Tuning a nanobody against a Bacillales glutaredoxin domain protein

The site on this target, a glutaredoxin domain-containing protein from Bacillales, mixes proline rings and greasy side chains with charged groups, mostly on helices. A binder has to cover the nonpolar parts without stripping water from a charge and leaving it unpartnered.

Target sequence: MQKVTLYTQPQCPPCEIVKRFFKANDIQFNEINIKEDLSSQEYMIKTLESYSTPTVLINDQDVVRGYNLEALAEKLNISCD

Starting nanobody (VHH): EVQLLESGGGLVQPGGSLRLSCAASGFPFKLYAMSWVRQAPGKGPEWVSGINVFGDLTYYADSVKGRFTISRDNSKNTLYLQMNSLRAEDTAVYYCARDPWESFGGGPDYRGQGTLVTVSS

Here is the predicted structure of the unmutated complex.
Amino acid sequence: MQKVTLYTQPQCPPCEIVKRFFKANDIQFNEINIKEDLSSQEYMIKTLESYSTPTVLINDQDVVRGYNLEALAEKLNISCD
Amino acid sequence: EVQLLESGGGLVQPGGSLRLSCAASGFPFKLYAMSWVRQAPGKGPEWVSGINVFGDLTYYADSVKGRFTISRDNSKNTLYLQMNSLRAEDTAVYYCARDPWESFGGGPDYRGQGTLVTVSS
Repeated sequence: MQKVTLYTQPQCPPCEIVKRFFKANDIQFNEINIKEDLSSQEYMIKTLESYSTPTVLINDQDVVRGYNLEALAEKLNISCD
Repeated sequence: EVQLLESGGGLVQPGGSLRLSCAASGFPFKLYAMSWVRQAPGKGPEWVSGINVFGDLTYYADSVKGRFTISRDNSKNTLYLQMNSLRAEDTAVYYCARDPWESFGGGPDYRGQGTLVTVSS
């Protein structure tokens, strides 16, 4: 069972696409809105070294920074056919 | 290597219709938003239409809205542009383009060789 954390903010259309991608591929994820959780915003910036949403943390180890469905599919083993 | 191959262009009378196709290969087509861009003789490129990765959200330039329909078939790695009610000002080379940001960012990152559409009496 993999752990997937998606960092989002309001008014983020690419974030909505990522959420839809995860749901369509049965990927369970925790969503963190960085405008509602300033500690998580700080973690995203300082620890994950990511300065924009969406940001996806996989298994507390792999970080996908920005909008990149190809990288997400690869790291989550989603078939691209 | 990324390949985008447009087809379906040709000579058509005003008011006529054409359907453009774009065969994509060398990348996971279903993970990329796609668009059509055209370039009329002596002019700069003009964005025409875009479609999201799922195929259910479509976008059009005002100049073509109501006349053109973008679509995709992810099982065939193919992008389409149905062009109806064609006008002389639609004469251009039409390019299939890969657009990782849809309408939200820096635009297409790769485009094909293009197919010529000529609308003339």

Nothing here is measured in a lab: the structures and the effects of mutations are all computed predictions. Numbering runs sequentially along each chain and follows no antibody scheme. Each variant is made from, and compared with, the best design so far, which I call the incumbent.

1. F54Y adds a hydroxyl to a CDR2 ring whose contacts are unknown, since the starting design has no reliable placement on the target. For this variant, binding probably deteriorates. Its placement is also uncertain, so contacts offer no explanation.

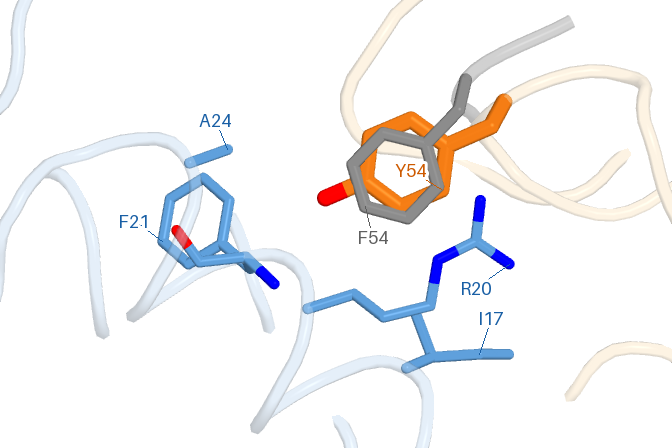
F54Y near target I17, R20, F21 and A24, with the old side chain gray, the new one orange and target residues blue. The close-ups each come from a single predicted structure, whose polar contacts are dashed; the text goes by what most predictions agree on, which may be fewer bonds.

2. Y32N shrinks a CDR1 aromatic and F104Y adds a hydroxyl in CDR3, both at positions with no assignable contacts. Predicted affinity decreases. The pose stays unresolved, and the two effects cannot be separated.

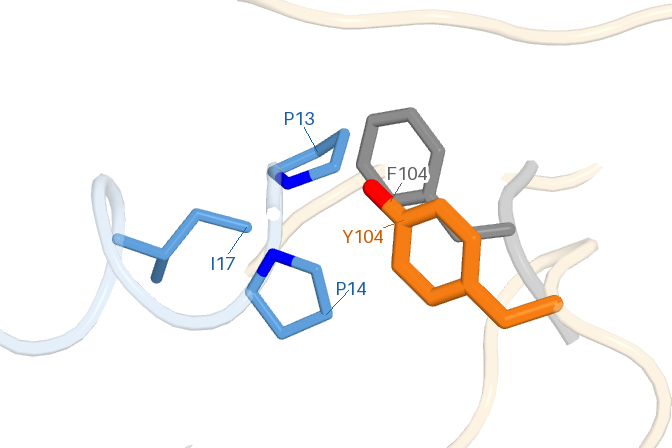
F104Y beside target P13, P14 and I17.

3. D56L trades a CDR2 carboxylate, its partners unknown, for a hydrophobic group. The complex is likely looser than the incumbent's. No dependable pose emerges, so a useful role for the charge is only a guess.

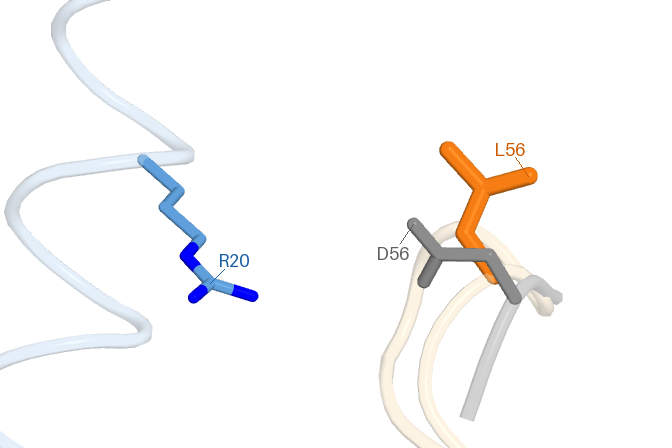
D56L with target R20.

4. P100M replaces a CDR3 proline, also without defined contacts, with a flexible side chain. Here's what it does in the prediction: it lowers affinity. The pose remains uncertain, though proline may help by restraining the loop. The starting design is still the incumbent.

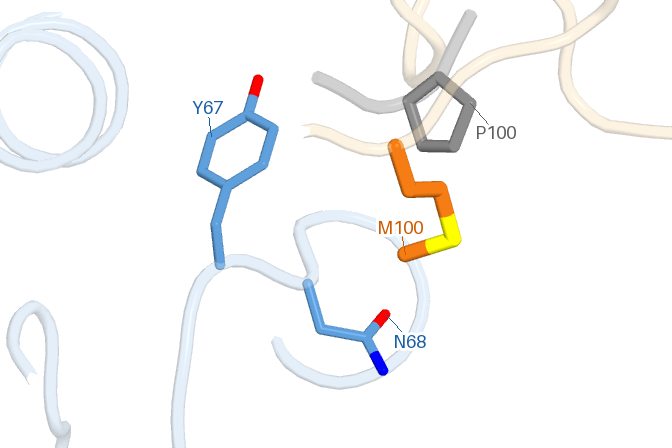
P100M near target Y67 and N68.

5. W101G and E102Y remove an indole and turn the neighboring acid into an aromatic, in a stretch of CDR3 with no established contacts. Predicted binding goes up, and both mutations carry forward. The nanobody now has a credible pose, yet neither new residue touches the target consistently. A change in loop shape could be responsible, but neither mutation can claim the credit alone.

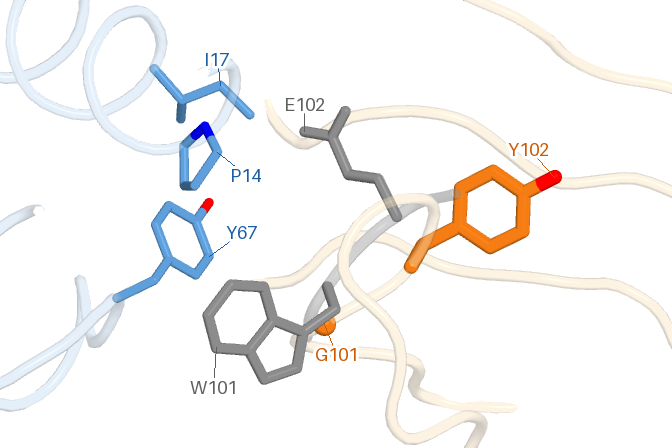
W101G and E102Y with target P14, I17 and Y67.

6. K30I changes a CDR1 lysine that hydrogen bonds to the backbone of target S79 and rests against C80. The variant is predicted to be a far worse binder than the incumbent. The pose is no longer reliable, perhaps because a short, branched side chain supplies neither lysine's reach nor its polar tip.

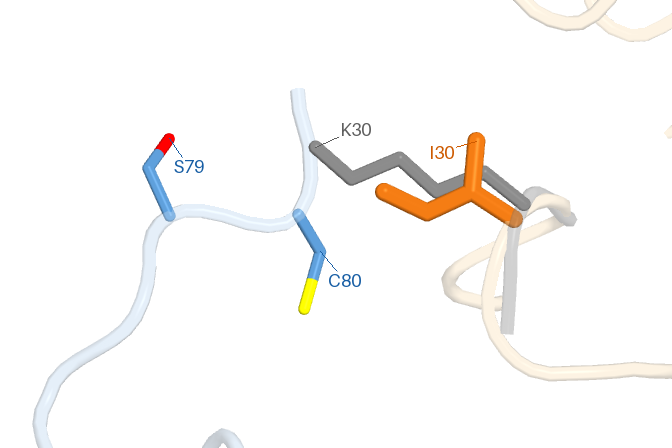
K30I overlaid on the incumbent's pose, with target S79 and C80.

7. F54L replaces the CDR2 ring lying against target I17 and R20. Binding probably deteriorates sharply. No trustworthy pose remains. Leucine is still hydrophobic and tyrosine also fares poorly in the starting background, which suggests a preference for a flat ring without a polar tip.

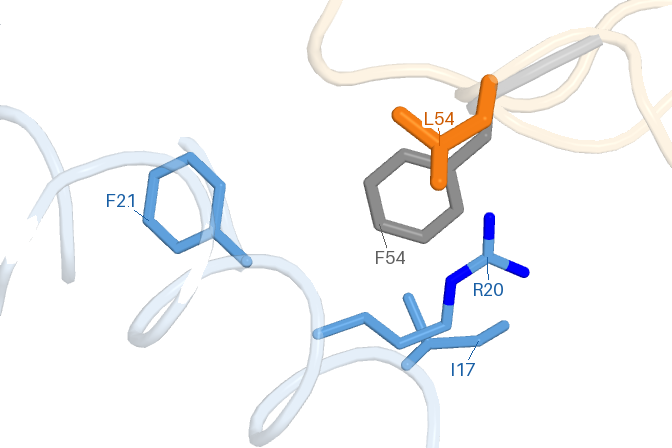
F54L overlaid on the incumbent's pose, with target I17, R20 and F21.

8. L31I and F54D alter the CDR1 leucine nestled among target F21, L69, E70 and C80, and the ring against target I17 and R20. Predicted affinity decreases greatly. The placement becomes uncertain. Losing the ring could be enough, given F54L, but L31I may contribute.

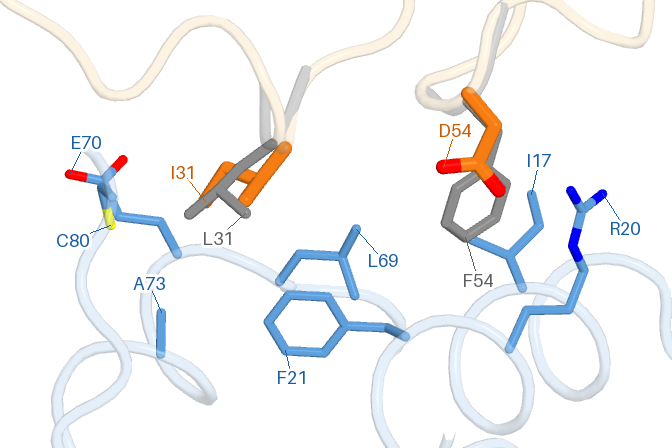
L31I and F54D overlaid on the incumbent's pose, with target I17, R20, F21, L69, E70 and C80.

9. P28N replaces a CDR1 proline touching target E70 and C80, while F104W enlarges a CDR3 ring covering target P13, P14 and Y67. The complex is likely much looser than the incumbent's. It has no clear pose, and either a floppier CDR1 or a crowded CDR3 could be the cause.

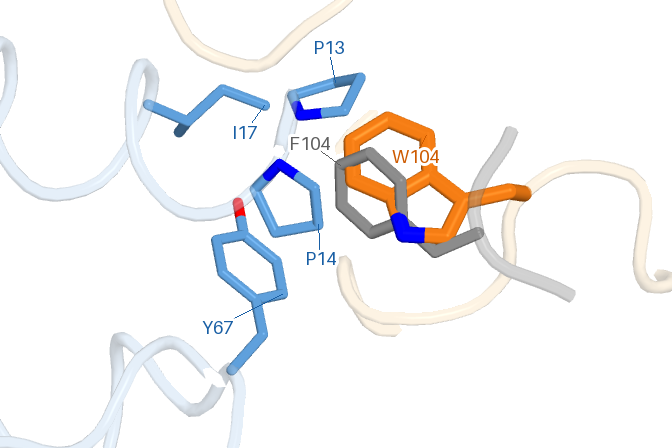
F104W with target P13, P14, I17 and Y67.

10. K30F and Y32R replace the lysine at target S79 and C80, and a tyrosine that both leans on and hydrogen bonds to target E70. Here's what the pair does: it lowers predicted affinity steeply. The pose is unresolved. Arginine near glutamate looks attractive on paper, but it may not replace a fitted ring, and K30F confounds the comparison.

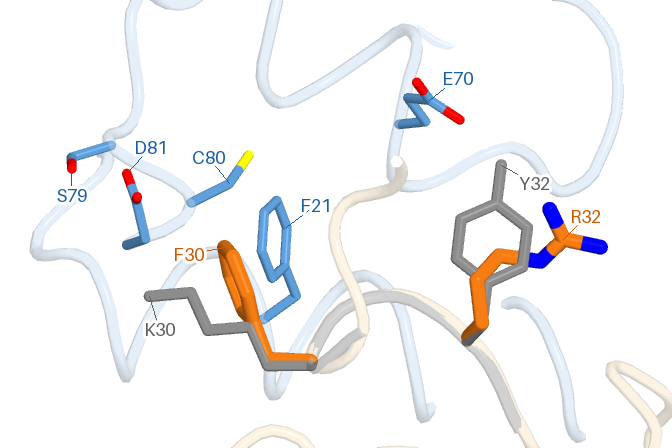
K30F and Y32R overlaid on the incumbent's pose, with target F21, E70, S79, C80 and D81.

11. P28D and P100M remove two prolines, the first against target E70 and C80, the second just grazing target Y67. Expected binding goes far down. The nanobody loses its defined placement. D28 might repel target E70, and both loops might lose rigidity, consistent with the earlier result for P100M alone.

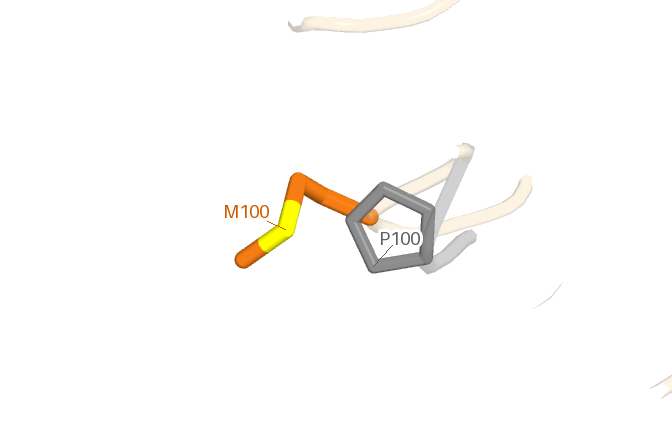
P100M overlaid on the incumbent's pose, with no target residue close enough to draw.

12. N52E puts an acid in place of a CDR2 asparagine that brushes target R20. The variant is predicted to bind about as well as the incumbent, and is not kept. E52 skims target Y67, binder Y102 gains target P13 and P14, and binder K30 loses its hydrogen bond to target S79. These changes may cancel out.

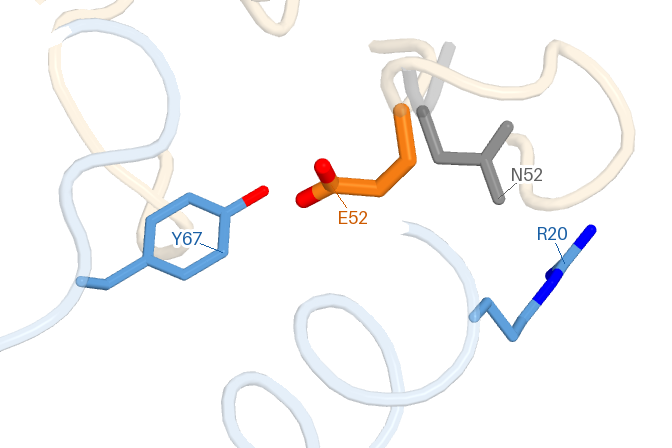
N52E with target R20 and Y67.

13. L31I and Y32P change the leucine among target F21, L69, E70 and C80, and the tyrosine bonded to E70. Binding probably deteriorates severely. No reliable pose survives. Proline cannot make tyrosine's hydrogen bond and may distort CDR1, while the effect of L31I is again not isolated.

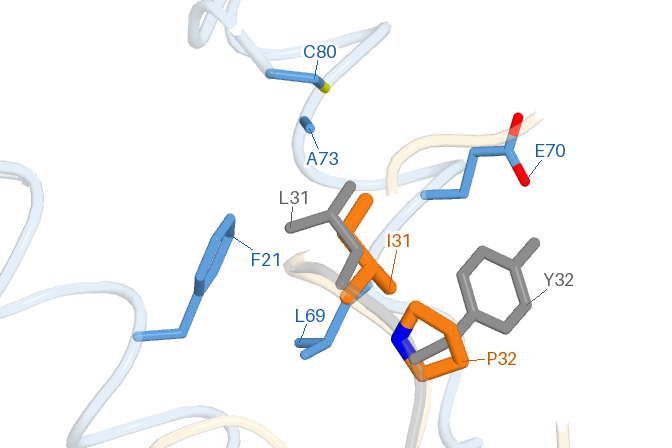
L31I and Y32P overlaid on the incumbent's pose, with target F21, L69, E70, A73 and C80.

14. N52H swaps the asparagine at the edge of target R20 for an imidazole. Predicted affinity increases, making this the incumbent. H52 lies against target Y67, and binder Y102 settles onto target P13, P14 and I17 as binder F104 leaves P13, P14 and Y67. Since Y102 also reaches the prolines with N52E, the advantage may come from histidine's own packing or Y102's added reach to I17.

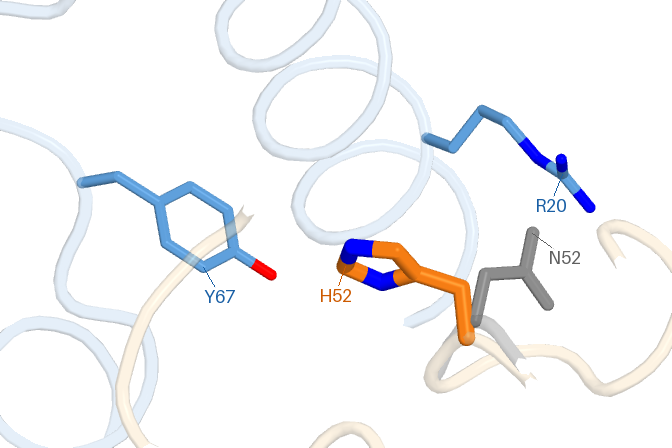
N52H with target R20 and Y67.

15. L57D and G107S change a CDR2 leucine in faint contact with target I17 and R20, and a CDR3 glycine with no lasting contact. The complex is likely tighter than the incumbent's, and both are kept. Neither new residue holds a target contact, but target I17 passes from binder F54 to H52. Longer-range attraction to target R20 or a stiffer CDR3 might help, though the two mutations cannot be disentangled.

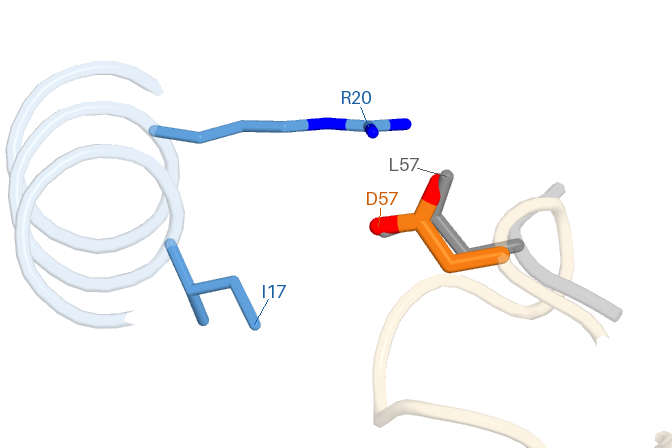
L57D with target I17 and R20.

16. Y102W enlarges the CDR3 ring that now spans target P13, P14, I17 and Y67. Here's what the mutation does: it cuts modelled affinity heavily. W102 makes no persistent contact, and binder F104 returns to target P14 and Y67. The indole is probably a poor fit for tyrosine's place, and F104 apparently cannot compensate.

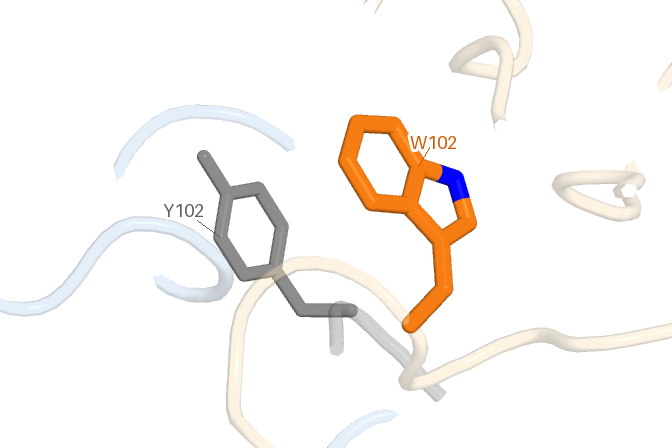
Y102W with the old binder overlaid on the new pose and no target residue close enough to draw.

17. H52N restores asparagine where histidine now contacts target I17. Predicted binding goes down, so histidine stays. N52 only brushes target R20, while binder F54 regains target I17 and loses F21. This supports the idea that histidine fills space that asparagine leaves open.

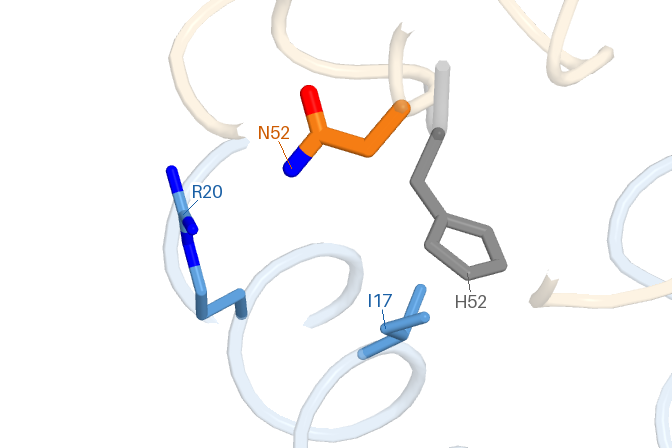
H52N with target I17 and R20.

18. D99Q neutralizes a CDR3 acid that has no consistent target contact. The variant is predicted to be a better binder than the incumbent, and replaces it. Q99 has no regular partner on the target either, so contacts do not explain the gain.

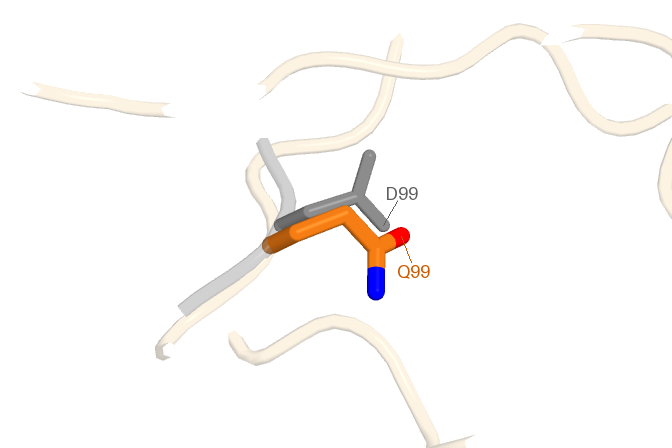
D99Q, with no target residue close enough to draw.

The best design overall is variant 18, which carries N52H, L57D, D99Q, W101G, E102Y and G107S. It is predicted to bind far better than the start, with a confidently modelled interface.

Final sequence: EVQLLESGGGLVQPGGSLRLSCAASGFPFKLYAMSWVRQAPGKGPEWVSGIHVFGDDTYYADSVKGRFTISRDNSKNTLYLQMNSLRAEDTAVYYCARQPGYSFGGSPDYRGQGTLVTVSS

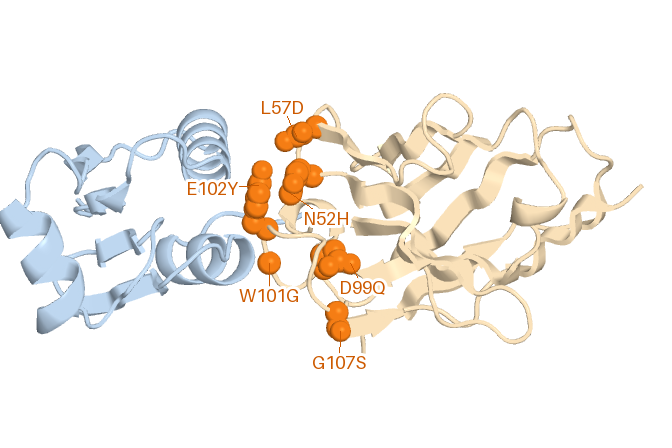
The final complex, with the target pale blue, the binder pale orange and side chains that differ from the start as orange spheres.

So what does this target want? In CDR1, the predictions favor the original residues: P28 against target E70 and C80, K30 against C80, L31 among F21, L69, E70 and C80, and Y32 hydrogen bonded to E70. Only position 30 is tested alone, so the case for the others rests on contacts and paired mutations.

In CDR2, they favor a compact histidine ring at 52 against target I17, phenylalanine at 54 against R20 and F21, and an acid at 56. Binder D56 forms a salt bridge with target R20 in the final model, which may explain the D56L result. Binder V53 adds an untested hydrophobic contact with target L69.

In CDR3, they favor tyrosine at 102 across target P13, P14, I17 and Y67, with proline at 100 and glutamine at 99 perhaps helping indirectly. They argue against replacing the loop prolines, putting isoleucine at 30, removing or hydroxylating the ring at 54, making 56 hydrophobic, or enlarging 102 to tryptophan.